An arginine stands out on the helical face of rubrerythrin, the target here, offering a positive charge and a long stem to pack against. Facing it is a 67-residue minibinder that uses two helices. Every structure and outcome below comes from computation, and no binding is measured.

Target sequence: MDLDGYTLEGLLLTAIRSEMDARVVYSTLADRVENALLSNRLTFLAAEEERHQAFLESEYRRRFGGRDPEPPDDSPVPLPEIEIPGEDFVLSEILTQAMEAEMAARDFYLSLAGRFEDAPETRTMLLHFARMEMGHYHLLEAERASIETFEEYDIDWGMMHVGP

Starting binder: GEDSEIAEAFIEMMADLDERLIAIEAELERNGSSGDSSRISELAAILEQYEDVMSAMFKFLKDIRDR

That arginine is the target's R131. Each mutant changes the binder and is compared with the parent, the best design so far.

## Mutant 1: I40F

Problem: Is I40F, in helix 2, harmful or helpful to the complex with the target?

Solution: Harmful, the prediction says. I40 rests on the target's small A142, whereas phenylalanine lies against target R41 and L139. Binder L47 also loses target F44. The ring may be too bulky here, and new packing elsewhere does not compensate.

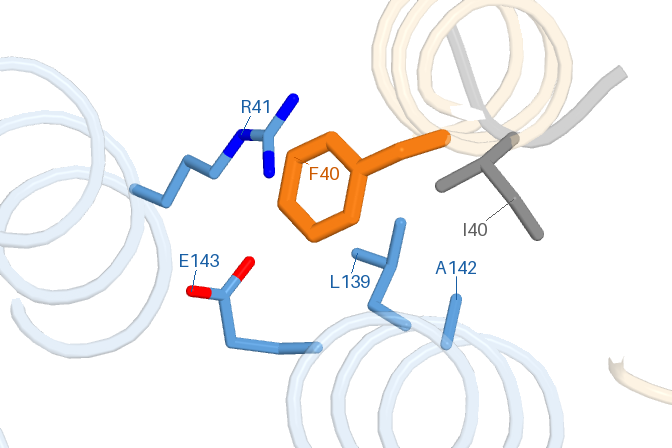
I40F near target R41, L139, A142 and E143, with the old side chain gray, the new one orange and target residues blue. The close-ups each come from a single predicted structure, whose polar contacts are dashed; the description keeps to bonds found in a majority of the models.

## Mutant 2: F58L

Problem: Is F58L, farther along helix 2, harmful or helpful?

Solution: Very harmful, apparently, in the model. F58 packs against the target's hydrophobic F55, M125 and F129, and leucine keeps only F55. Binder R65 also slips off target R62. Leucine is suitably nonpolar but probably lacks the reach.

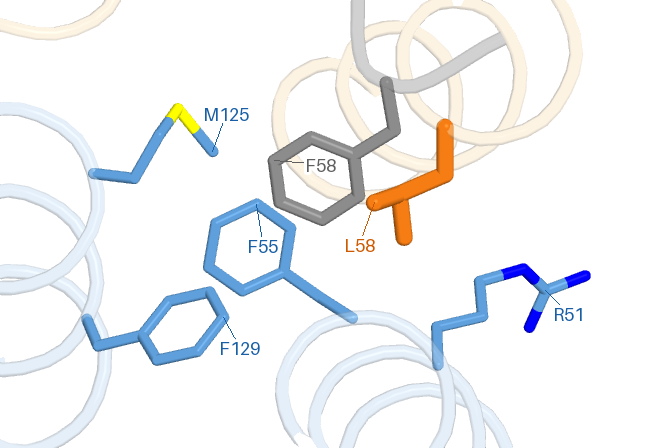
F58L with target R51, F55, M125 and F129.

## Mutant 3: L47G

Problem: Could you tell me whether L47G, midway along helix 2, is likely to hurt the interaction with the target?

Solution: Yes, it is predicted to hurt badly. L47 fits among target F44, G135 and L139, and with glycine the binder cannot be placed reliably. Removing the side chain presumably leaves a hydrophobic hollow empty, and glycine also tends to loosen helices.

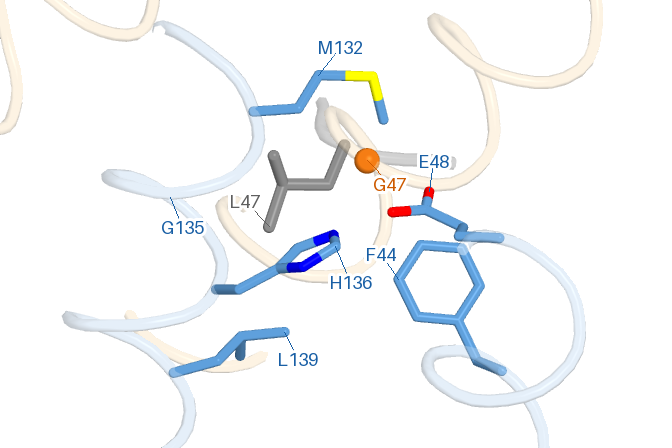
L47G laid onto the parent's pose, with target F44, E48, M132, G135, H136 and L139.

## Mutant 4: D52M

Problem: Is the interaction with the target likely to be reinforced by D52M, in helix 2?

Solution: No, it is predicted to stay much as it is. D52 forms a salt bridge with target R51, while methionine finds no lasting partner. Binder S55 also loses its hydrogen bond to that arginine, so both links seem dispensable. The parent is retained.

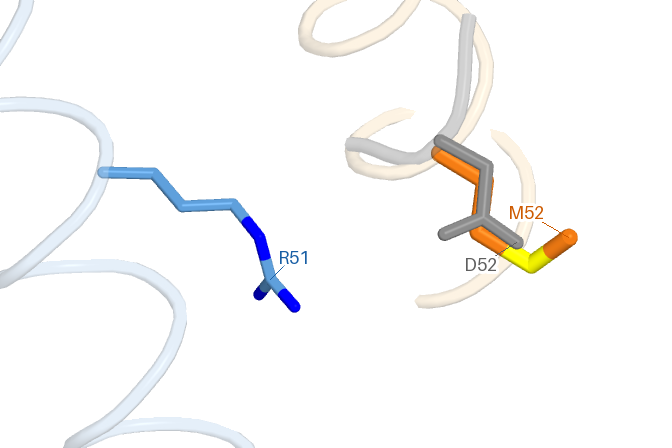
D52M beside target R51.

## Mutant 5: L47Y

Problem: Is L47Y harmful or helpful to the complex?

Solution: Harmful, by a large predicted margin. Tyrosine keeps leucine's contacts with target G135 and L139 but loses F44, and the binder shifts. Binder E25 gives up its hydrogen bond to the backbone of target G135, and binder L43 leaves target H138. The hollow probably cannot take a large, rigid ring.

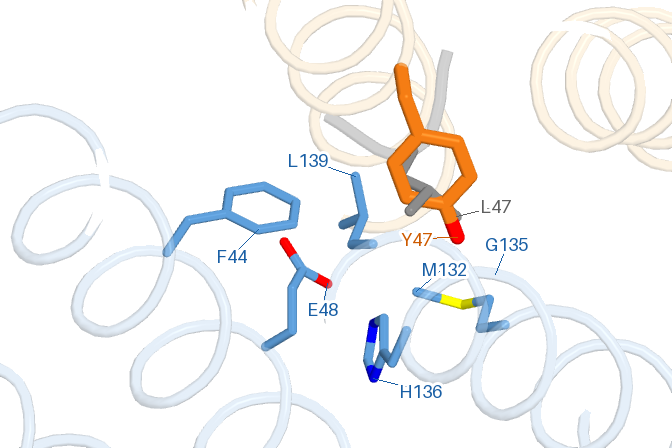
L47Y among target F44, E48, M132, G135, H136 and L139.

## Mutant 6: L47S

Problem: Is L47S harmful or helpful?

Solution: Very harmful, to judge by the model. Serine is small and polar, a poor stand-in for leucine against target F44, G135 and L139, and no dependable binding arrangement emerges. Together, the mutants at this position suggest a need for a medium-sized hydrophobic side chain.

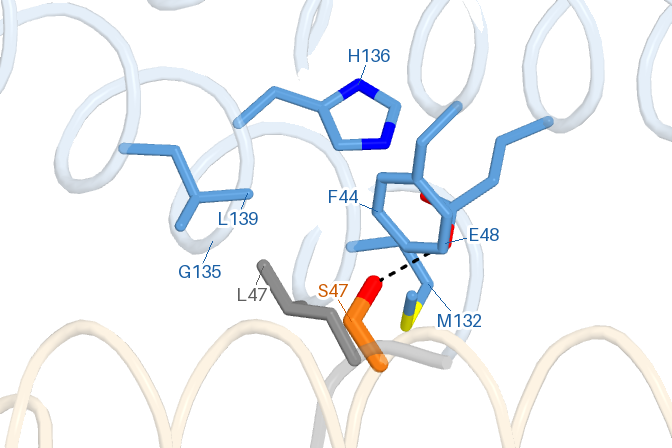
L47S with target F44, E48, M132, G135, H136 and L139.

## Mutant 7: I22D

Problem: Would you expect I22D, in helix 1, to hurt the interaction?

Solution: No, it is predicted to help. Isoleucine merely leans on target R131, while aspartate forms a salt bridge with it. Pairing the charge seems to outweigh losses elsewhere, including the hydrogen bonds from binder E25 and S55 to target G135 and R51, respectively. This mutant becomes the parent.

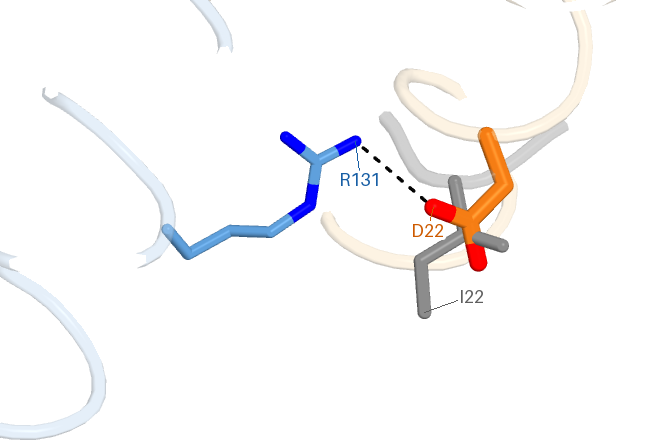
I22D beside target R131.

## Mutant 8: M54L

Problem: Is the interaction likely to be reinforced by M54L, in helix 2?

Solution: Yes, the model favors it. Leucine keeps methionine's packing on target M125, H128 and F129 but drops M132. Binder F58 now touches target A54, and binder R65 gains a salt bridge to target E59. The benefit may come from these adjustments, since the local contacts do not explain it. The parent is now I22D+M54L.

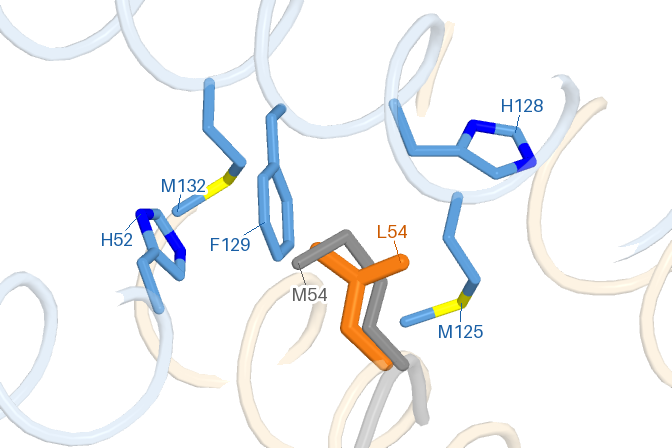
M54L with target H52, M125, H128, F129 and M132.

## Mutant 9: F58M

Problem: Is F58M harmful or helpful to the complex?

Solution: Neither; the prediction is roughly neutral. In this parent, F58 lies on target A54, F55 and S58. Methionine keeps F55 and extends to M125 and F129, while binder D52 loses its salt bridge. A long, flexible chain seems able to replace the ring where the shorter leucine falls short. F58 stays.

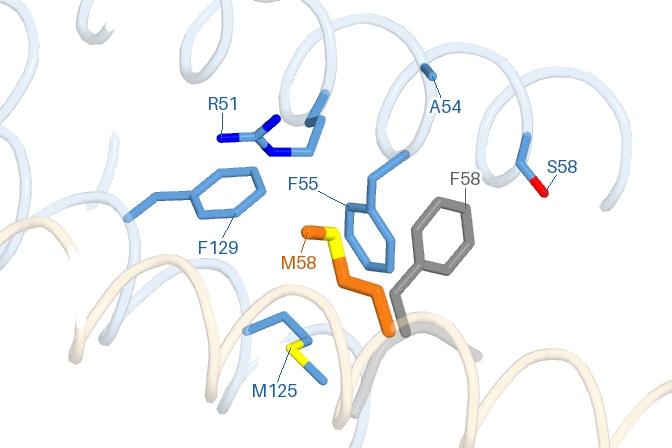
F58M with target R51, A54, F55, S58, M125 and F129.

## Mutant 10: E51R

Problem: Is E51R, in helix 2, harmful or helpful?

Solution: Strongly harmful, as modelled. Binder E51 packs against target E48 and R51 and hydrogen-bonds to target H52, despite sharing E48's negative charge. Arginine holds no stable contact, and the binder docks differently. Its length and its repulsion from target R51 may outweigh any attraction to the nearby acid.

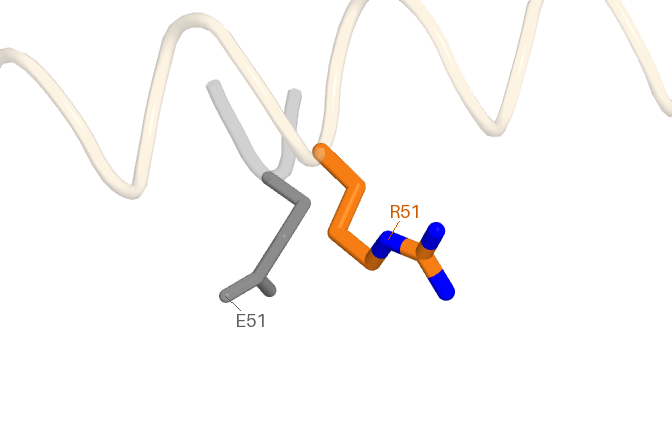
E51R with the old binder laid onto the new pose, where no target residue is near enough to draw.

## Mutant 11: M14L

Problem: Is M14L, in helix 1, likely to hurt the interaction?

Solution: No, predicted binding stays about the same. Both side chains rest on target H128, so either nonpolar shape seems adequate. Binder D18 gains a salt bridge to target R131 without evident benefit, and M14 is kept.

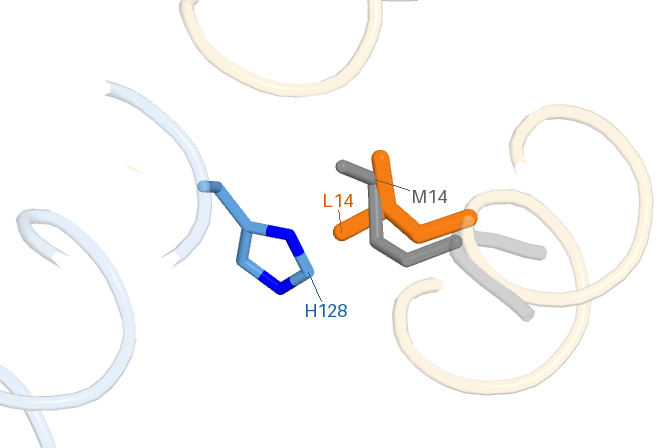
M14L against target H128.

## Mutant 12: E48D

Problem: Is the interaction likely to be reinforced by E48D, in the binder's helix 2?

Solution: No, it is predicted to be undermined. Both acids pack on target F44, but aspartate also sits close to the target's own E48, and binder I40 loses target R41. The shorter side chain probably holds its charge where it is repelled.

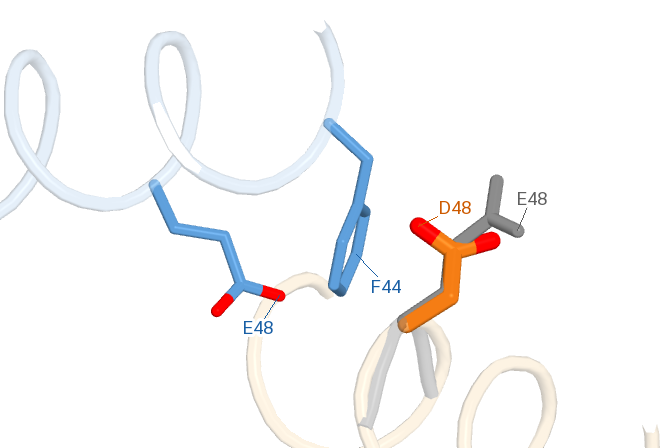
Binder mutation E48D with target F44 and E48.

## Mutant 13: Y50G

Problem: Is Y50G, in helix 2, harmful or helpful to the complex?

Solution: Neither; it is computed to be roughly neutral. Y50 hydrogen-bonds to target H128 and packs on H128, R131 and M132, whereas glycine only grazes H128. Helix 1 changes its contacts: D18 hydrogen-bonds to target H128 and M14 reaches target T124, though L21 and E25 let go of target R131. These gains may offset the missing ring. The parent keeps Y50.

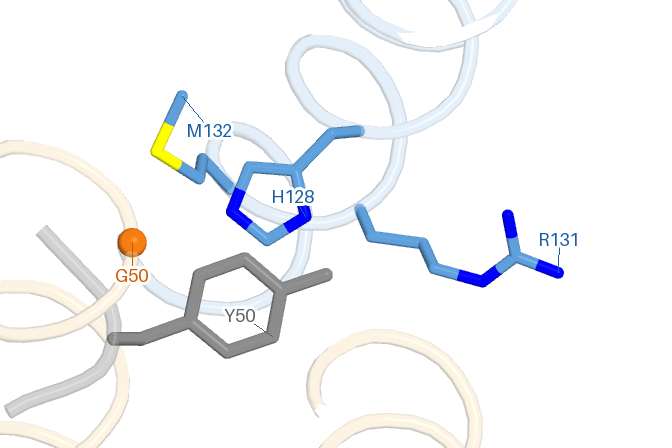
Y50G with target H128, R131 and M132.

## Mutant 14: Y50F

Problem: Is Y50F harmful or helpful?

Solution: Very harmful, according to the model. Phenylalanine keeps the packing on target H128, R131 and M132 but lacks the hydroxyl that bonds to H128. Binder I40 and F58 also lose contacts. Glycine lacks that hydroxyl too, so the missing bond cannot be the whole explanation. Perhaps a bare ring covers the histidine while keeping other polar partners away.

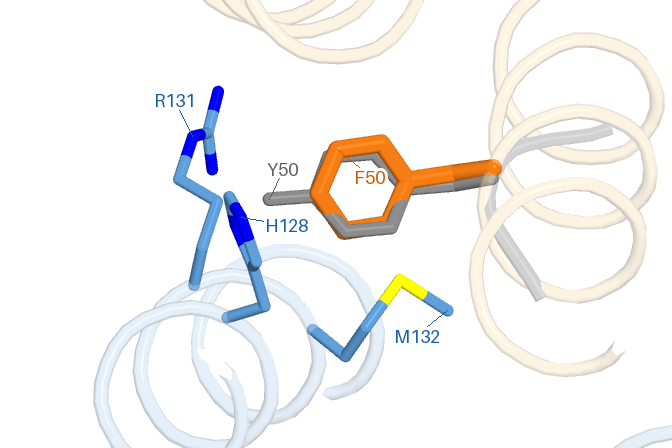
Y50F with target H128, R131 and M132.

## Mutant 15: S33A

Problem: Should S33A, in the loop between the helices, be expected to hurt the interaction?

Solution: No, the modelled interaction hardly changes. Serine only brushes target A142 and A145, and alanine does likewise while also skimming E141. The hydroxyl seems to matter little at this edge, and S33 remains.

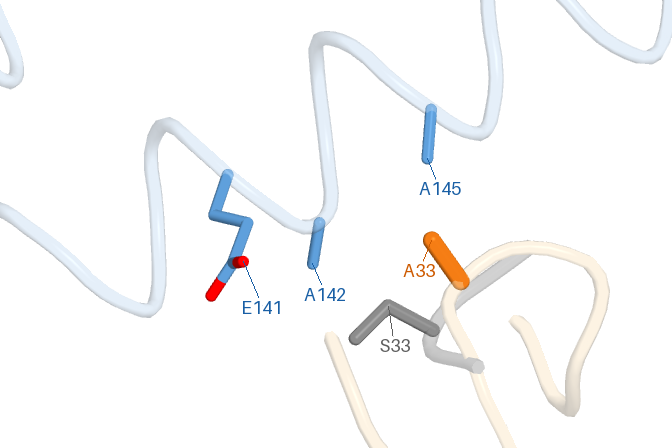
S33A near target E141, A142 and A145.

## Mutant 16: L54E

Problem: Is the interaction likely to be reinforced by L54E?

Solution: Yes, it is predicted to be reinforced. Glutamate loses leucine's contact with target M125 but still packs on H128 and F129, and it takes over the hydrogen bond to target H52 from binder E51. Binder M57 gains target H128. A nonpolar stem with a polar tip seems to suit this spot, even with target E48 nearby and binder D52's salt bridge gone. This mutant becomes the parent.

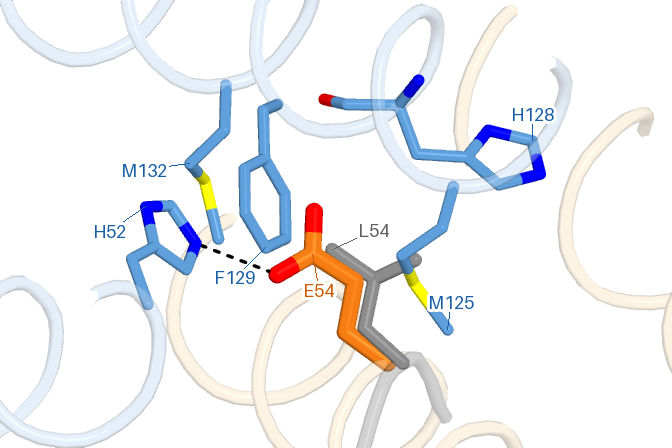
L54E with target H52, M125, H128, F129 and M132.

## Mutant 17: A44I

Problem: Is A44I, in helix 2, harmful or helpful to the complex?

Solution: Harmful, and greatly so in the prediction. Alanine touches target R41, and isoleucine adds target L139. However, binder L47 loses L139, and binder S41 and Y50 lose their hydrogen bonds to target R41 and H128, respectively. Despite new contacts from binder D18 and E54, the branched side chain probably crowds a close fit.

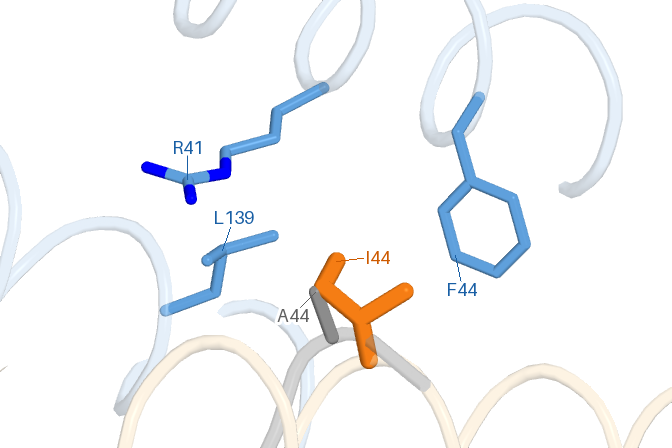
A44I with target R41, F44 and L139.

## What the target wants

The best design carries I22D+M54E, the latter reached by way of leucine. Its predicted binding is far better than the start's, and its interface is modelled with confidence.

Final binder: GEDSEIAEAFIEMMADLDERLDAIEAELERNGSSGDSSRISELAAILEQYEDVESAMFKFLKDIRDR

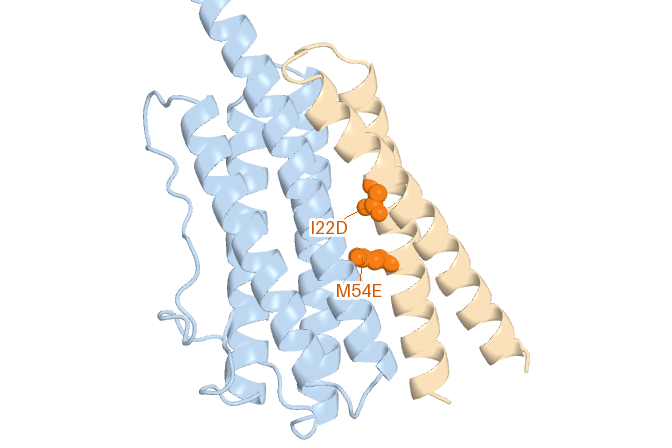
The final complex, with the target pale blue, the binder pale orange and side chains that differ from the start as orange spheres.

The predictions favor a hydrophobic center on helix 2, with leucine at binder position 47 against target F44, G135 and L139, and phenylalanine or methionine at 58 against target F55. Around it they favor acids in the binder: aspartate at 22 for target R131, and glutamate at 48, 51 and 54, where the stems pack and the tips can meet polar partners such as target R51 and H52.

They argue against glycine, serine or tyrosine at binder position 47, extra bulk at 40 or 44, leucine at 58, aspartate at 48 and arginine at 51. At 50 they accept tyrosine or even glycine, but not phenylalanine. Positions 14, 33 and 52 tolerate the changes tried.